# Fitting a minibinder to a Pantoea carboxymuconolactone decarboxylase family protein

The surface that this binder covers is largely helical, with a patch of aromatic side chains bordered by polar and charged ones. It belongs to the target, a carboxymuconolactone decarboxylase family protein from Pantoea. The binder is a helical miniprotein of 94 residues. All structures and binding effects described here are computed, and none has been measured.

Target sequence: MSNALDKETLQQASPKLAEITHNLLFGDIWRRDILTPRERSLITLACLAALGREKQLGWHMRFAAENGLSRSELSEAFTHMAFYAGWPAAVTALQYLPEEALPDDNRAREKKPCR

Starting binder: SLEEYVLRKLREQGVSEEELELMRRLYERMREIMRSSGPEGYYYLAIFGPDSAEEEAEIVVRENREELEEFARENGVSLEEVLRILRRMFRILQ

Modelled complex:
Amino acid sequence: MSNALDKETLQQASPKLAEITHNLLFGDIWRRDILTPRERSLITLACLAALGREKQLGWHMRFAAENGLSRSELSEAFTHMAFYAGWPAAVTALQYLPEEALPDDNRAREKKPCR
Amino acid sequence: SLEEYVLRKLREQGVSEEELELMRRLYERMREIMRSSGPEGYYYLAIFGPDSAEEEAEIVVRENREELEEFARENGVSLEEVLRILRRMFRILQ
């Protein structure tokens, strides 16, 4: 009985917002190839962290890892963000780093162009 | 990878190699949904986030029922067994 009414979905709360989220945000914007999914995940994470949206941050951190972002790349993104959005937001975001993301041996040292 | 991490943790918990192969197939099916749909295949998780591993598993099954029912049939398991596996995986991922 209690579980039948204890959760509200976006569709129930706002059918129009649910439609736009499904068709436009995820069905169009996220599919546009001018930015890769990993780049879109970085932007999303930065916004969620800066605005303190911790509930969404954990899932998007895991999603970003599946989009090819390594743990060190995610750490560097929040290190960078600290200078624009503040240290507490960045430190909080770092608490959501995945235990193991894509291998760090593919990150900066051996894959970057000579500089 | 997160997949390798989850499977390693499950093996440490004593999960048999046969069940680990089922869990690997499930993880890979979920990755396929994610790659083909982006956040759309995980719609409500992308917007609301989960409150628990149990809730996350229930949302994943709700949002992807047809694909997960097909997975269950292909692997000779019930959707209830799929839900149980997802709960274990998401507990590790929290």

Each mutant is made from the working design, the best so far, and is compared with it.

## The charged border and the loop before helix 3

Q: What does Glu56→Leu do in the binder's helix 4?

A: It is predicted to be strongly deleterious. Glu56 forms a salt bridge with target Arg62, which leucine cannot do. That loss may be the cause, but the mutant cannot be placed reliably on the target, so its contacts are unknown.

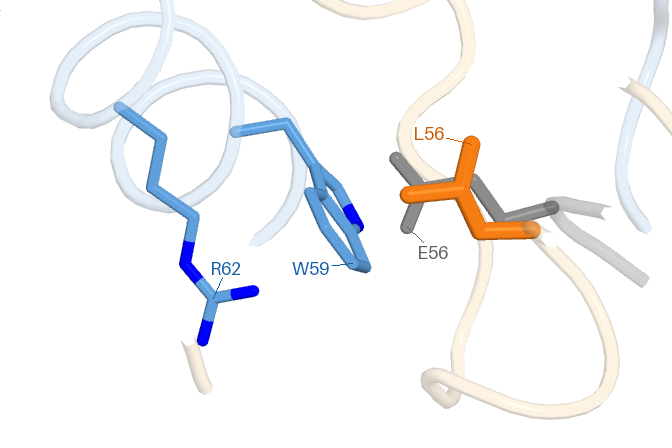
Glu56→Leu beside target Trp59 and Arg62, with the old side chain in gray, the new one in orange and target residues in blue. Each close-up shows one of several predicted models, with close polar atoms joined by dashes; the discussion ignores those that don't recur across predictions.

Q: How does Glu40→Asn fare in the binder's loop before helix 3?

A: Predicted binding is improved, and this becomes the working design. Both side chains rest against target His22 and Phe26. Asparagine gives up a salt bridge to target Arg31, and the hydrogen bond to His22 now goes to its backbone, which a short amide may be well placed to reach. Farther off, binder Leu2 gains contacts with target Ala101 and Leu102.

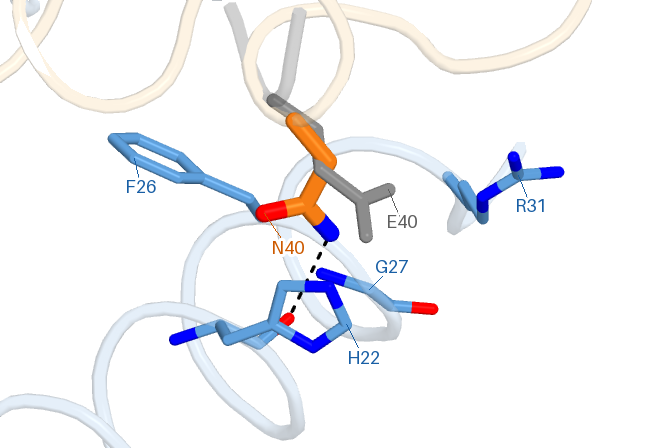
Glu40→Asn with target His22, Phe26, Gly27 and Arg31.

## The aromatic patch around target Phe26

Q: What follows from Tyr43→Asp in the binder's helix 3?

A: The replacement is expected to hurt. Tyrosine lies against target Thr21, His22 and Phe26 and hydrogen-bonds to the backbone of Ala18. Aspartate bonds to His22 but loses Thr21 and Ala18, and the binder shifts. A small charged group probably covers this surface less well than a ring.

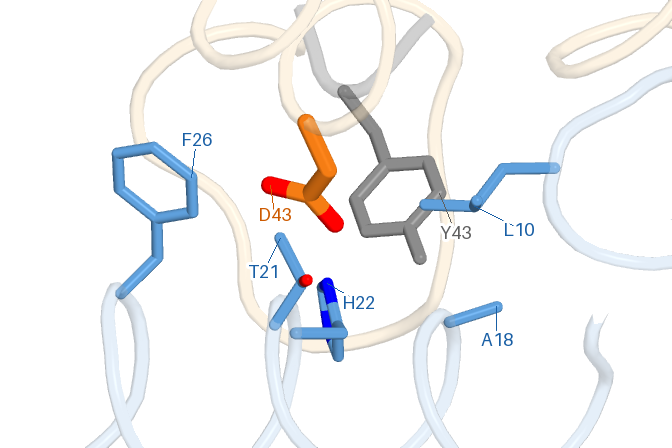
Tyr43→Asp among target Leu10, Ala18, Thr21, His22 and Phe26.

Q: And Ala46→Leu, one turn along the same helix?

A: Predicted binding is greatly reduced. Alanine nestles against target Phe26 and Trp59 while its backbone hydrogen-bonds to His60. The mutant yields no dependable bound structure, so crowding by the larger side chain is only an inference.

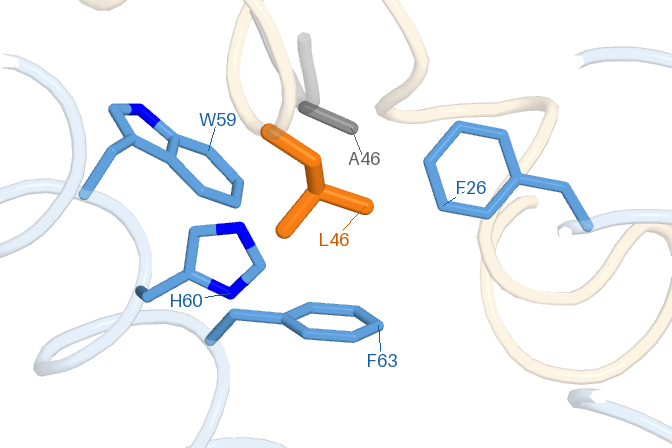
Ala46→Leu with target Phe26, Trp59, His60 and Phe63.

Q: What is the effect of Ser37→Trp in the binder's helix 2?

A: The predicted effect is negative. Serine only grazes target Arg31, whereas tryptophan reaches Phe26, Trp30 and Phe63. However, binder Pro39 loses its hold on Phe26 and Trp30, so the new ring seems to compete for a surface that is already occupied.

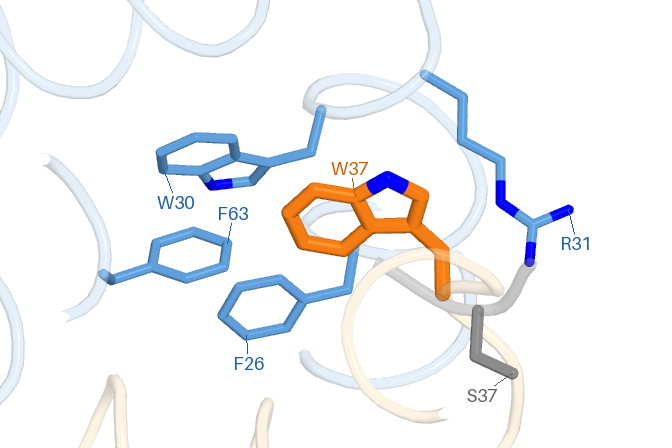
Ser37→Trp near target Phe26, Trp30, Arg31 and Phe63.

Q: What happens when Tyr43→Phe removes a hydroxyl from the binder?

A: This is predicted to be beneficial, and Phe43 joins Asn40 in the working design. The hydrogen bond to target Ala18 disappears, but the ring keeps Thr21, His22 and Phe26 and adds Lys7 and Leu10. Nonpolar packing appears to be worth more here than that bond.

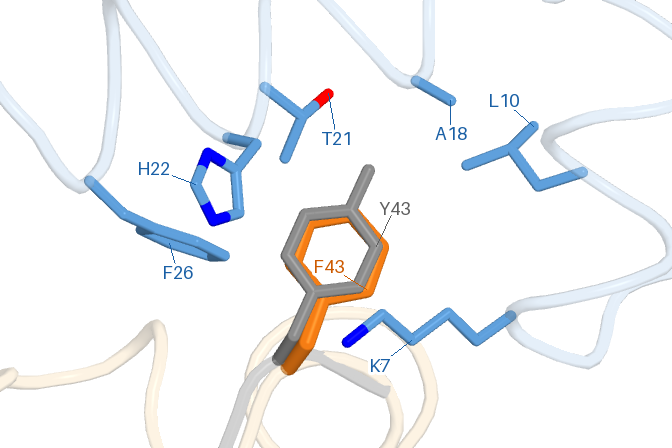
Tyr43→Phe among target Lys7, Leu10, Ala18, Thr21, His22 and Phe26.

## The edges near the ends of the target chain

Q: How does the binder respond to Leu45→Arg in helix 3 together with Arg62→Lys in helix 4?

A: The pair is predicted to be highly damaging. Position 45 stays against target Trp59. Binder Arg62 hardly reaches target Asp6 and Glu8, while Lys62 forms salt bridges with both. These contacts do not explain the decline. Placing a charge where leucine covers Trp59 may be costly, but neither replacement is tested alone.

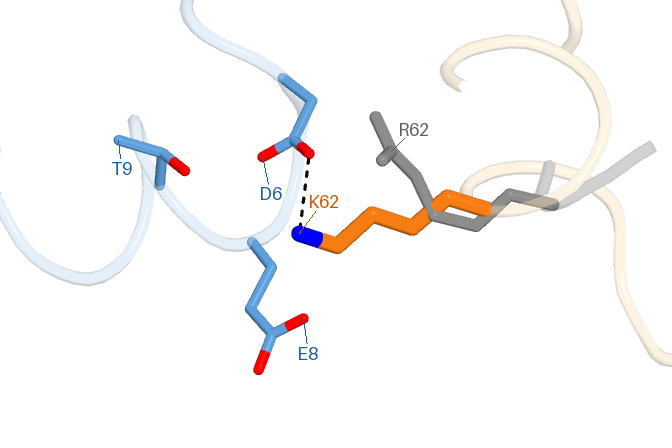
Binder Arg62→Lys with target Asp6, Glu8 and Thr9.

Q: What about Tyr5→Phe in the binder's helix 1, combined with Phe90→Tyr in helix 5?

A: Predicted binding is essentially unchanged, and the working design stays as it is. Either ring at position 5 lies against target Glu100 and Ala101, and either ring at 90 just brushes target Arg62. Neither hydroxyl has an evident bonding partner on the target.

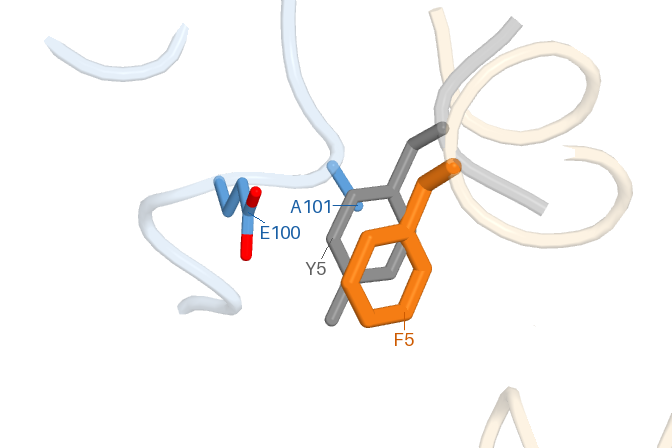
Tyr5→Phe beside target Glu100 and Ala101.

Q: Does Phe48→Met in the binder's helix 3 help or hurt?

A: It is expected to hurt. Phenylalanine leans on target Leu5, while methionine makes only glancing contact with Leu5, Lys55 and Gln56. The flexible chain probably offers less nonpolar contact than the broad ring.

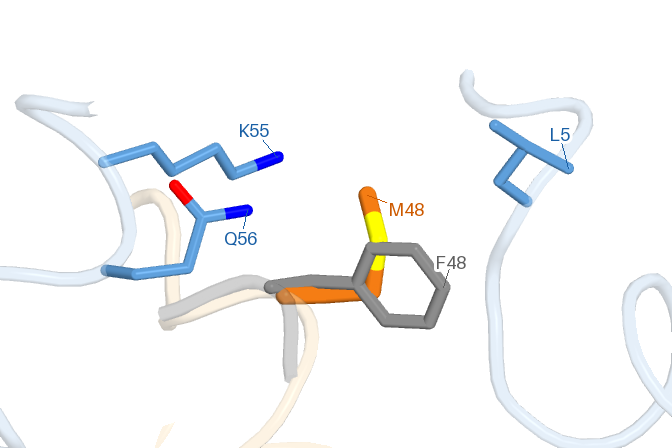
Phe48→Met with target Leu5, Lys55 and Gln56.

## Around target His22

Q: What comes of Phe43→Val in the binder?

A: The predicted effect is strongly negative. Valine retains target Thr21 and Phe26 but loses Lys7, Leu10 and His22, and binder Asn40 loses its hydrogen bond to the His22 backbone. Being nonpolar is apparently not enough without the reach of a ring.

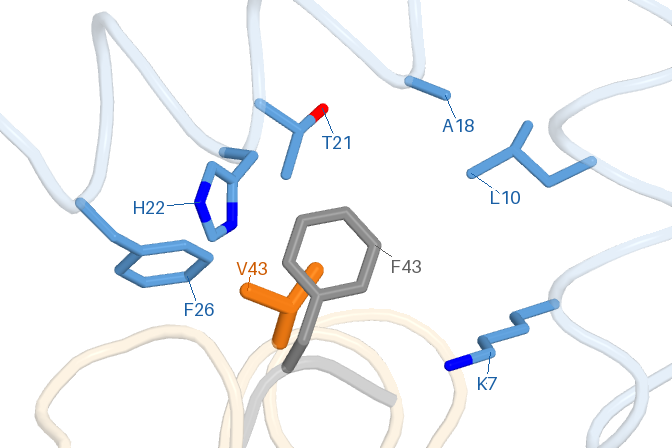
Phe43→Val among target Lys7, Leu10, Ala18, Thr21, His22 and Phe26.

Q: How does the binder's loop take Asn40→Gly?

A: Predicted binding is sharply reduced. Without a side chain, position 40 loses its hydrogen bond and packing with target His22 and scarcely meets Phe26. Glycine may also loosen the loop.

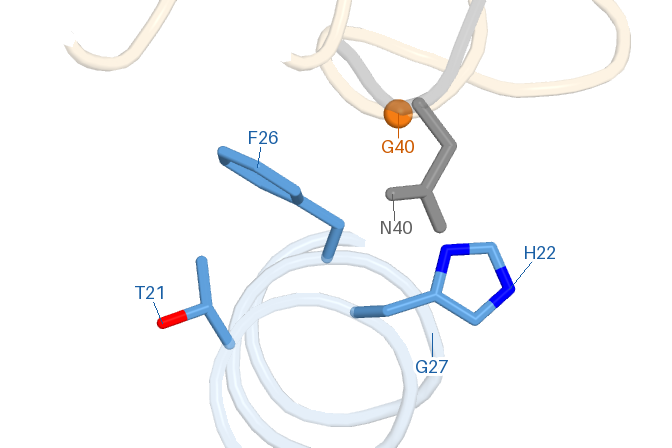
Asn40→Gly near target Thr21, His22, Phe26 and Gly27.

Q: What does Asn40→Pro do at the same position?

A: It is predicted to be very damaging. Proline preserves the packing against target His22 and Phe26 but cannot donate a hydrogen bond. Glutamate, glycine and proline all lack asparagine's bond to the His22 backbone, which suggests that this bond matters, although loop shape may contribute too.

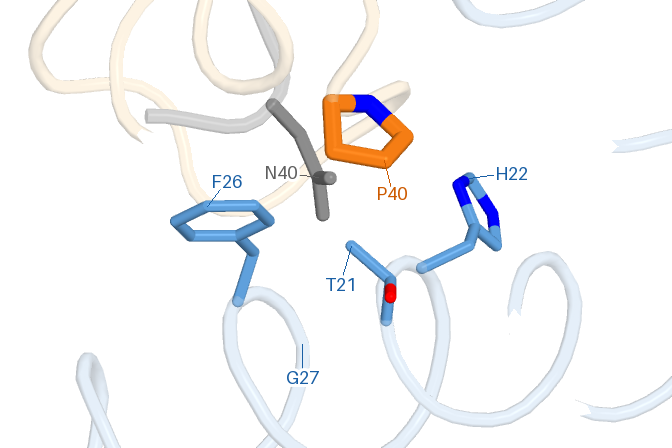
Asn40→Pro near target Thr21, His22, Phe26 and Gly27.

## The helix 3 face and its surroundings

Q: What results from Tyr44→Leu in the binder's helix 3, along with Phe90→Tyr?

A: The pair is predicted to be advantageous, and both enter the working design. Tyr44 sits against target Leu5 and Asp6, whereas leucine meets Lys7, perhaps along the nonpolar part of the lysine. Position 90 still only skims target Arg62. The contacts point toward Leu44, but no mutant isolates it, so the credit belongs to the pair.

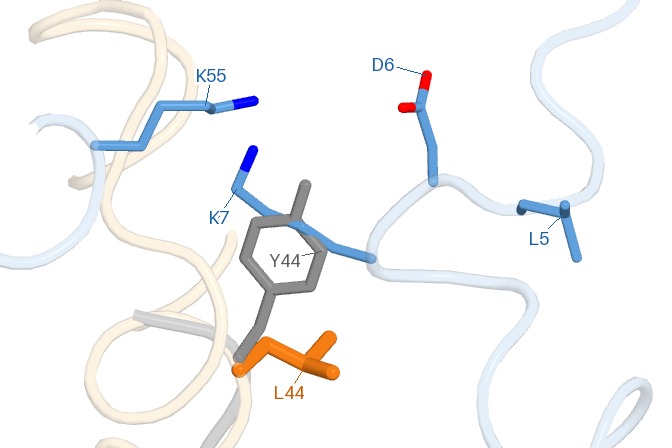
Tyr44→Leu with target Leu5, Asp6, Lys7 and Lys55.

Q: How does the binder fare with Ala46→Glu?

A: This is expected to hurt a great deal. Glutamate keeps alanine's contacts and adds packing and a hydrogen bond with target His60. Meanwhile, binder Met34 loses target Glu66 and binder Phe48 loses target Leu10. As with leucine, the site may lack room, and burying a charge could add to the cost.

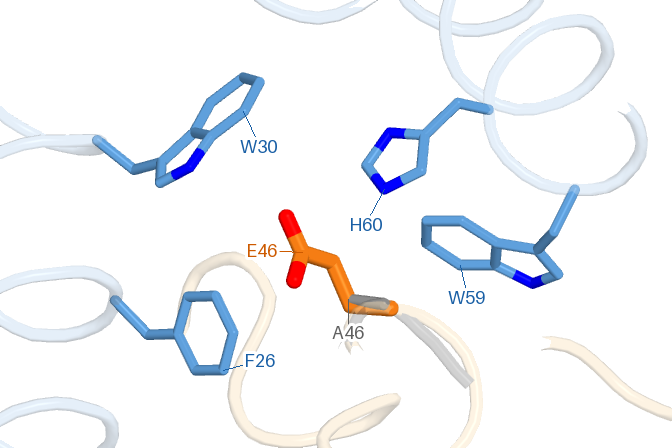
Ala46→Glu with target Phe26, Trp30, Trp59 and His60.

Q: What is the outcome of Pro39→Glu in the binder's loop?

A: It is predicted to be severely deleterious. Proline fits against target Phe26, Trp30 and Phe63, while glutamate finds no lasting partner. The binder shifts, and its hydrogen bonds to target His22 and Arg31 rearrange. This aromatic cluster probably suits a compact, rigid ring better than a flexible acid.

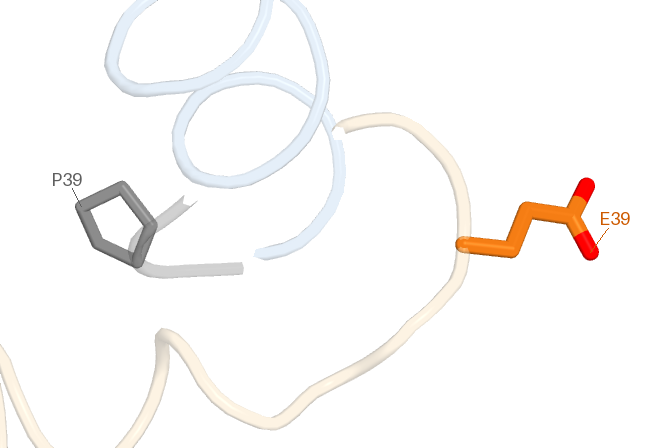
Pro39→Glu, with the old binder laid onto the new pose and no target residue close enough to be drawn.

Q: Where does Phe43→Trp leave the binder?

A: Predicted binding is much reduced. Tryptophan keeps target Leu10, Thr21 and Phe26 and touches Lys7, but loses His22. Despite new contacts elsewhere, binder Asn40 loses its bond to the His22 backbone, as it does with Val43. The larger ring may disturb the neighbouring loop.

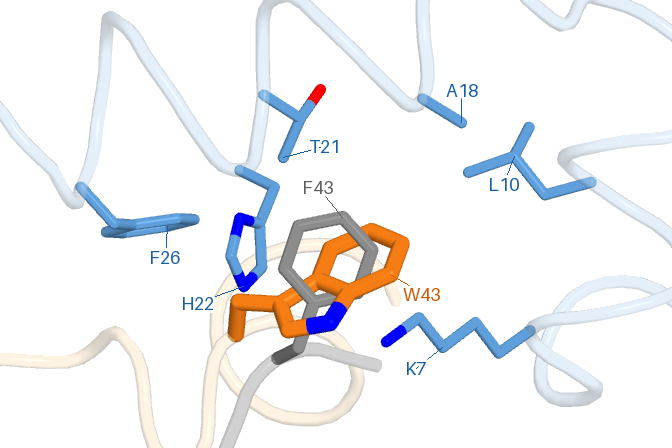
Phe43→Trp among target Lys7, Leu10, Ala18, Thr21, His22 and Phe26.

Q: What does Tyr5→His do in the binder's helix 1?

A: It is predicted to be neutral and is not carried forward. Histidine keeps tyrosine's contact with target Glu100 and adds Ala101. This edge seems to accept several kinds of ring.

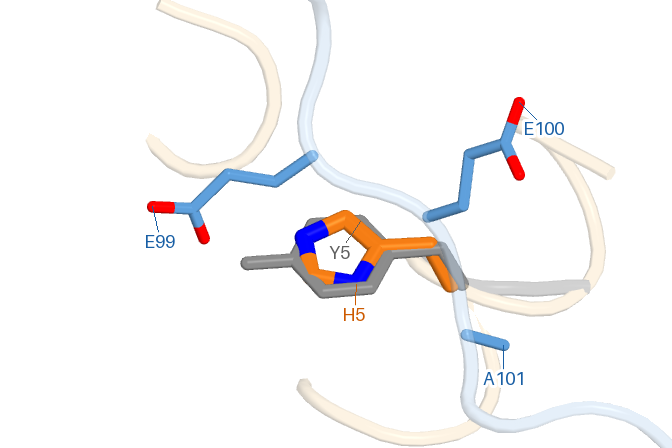
Tyr5→His beside target Glu99, Glu100 and Ala101.

## The interface as a whole

The best design carries Glu40→Asn, Tyr43→Phe, Tyr44→Leu and Phe90→Tyr. Its predicted binding is greatly improved over the start, and its interface is modelled with confidence.

Final binder: SLEEYVLRKLREQGVSEEELELMRRLYERMREIMRSSGPNGYFLLAIFGPDSAEEEAEIVVRENREELEEFARENGVSLEEVLRILRRMYRILQ

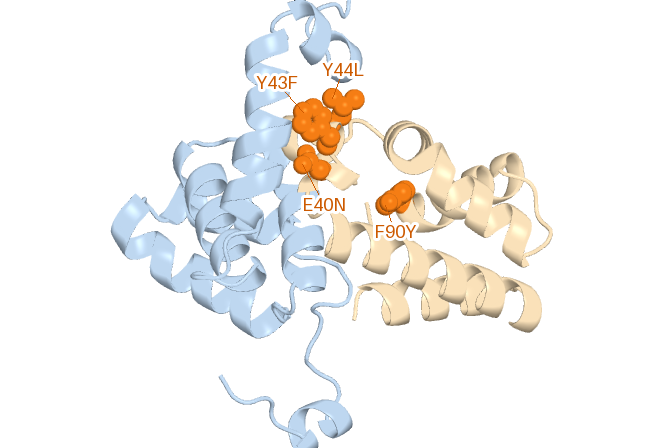
The final complex, with the target in pale blue, the binder in pale orange and side chains that differ from the start as orange spheres.

The predictions favor a binder whose loop and helix 3 fit closely over target His22, Phe26, Trp30, Trp59 and Phe63. On the binder, that means a compact proline at 39, an asparagine at 40 that bonds to the target backbone, phenylalanine at 43 and a small alanine at 46. Around this core they favor an aromatic ring at 48 and an acid at 56 facing target Arg62. Leucines at 44 and 45 and tyrosine at 90 are supported only by paired replacements, while position 5 tolerates each ring tried.

The changes to avoid, by these predictions, are acids at binder positions 39, 43 and 46, extra bulk at 37 or 46, and a side chain at 43 either smaller or larger than phenylalanine.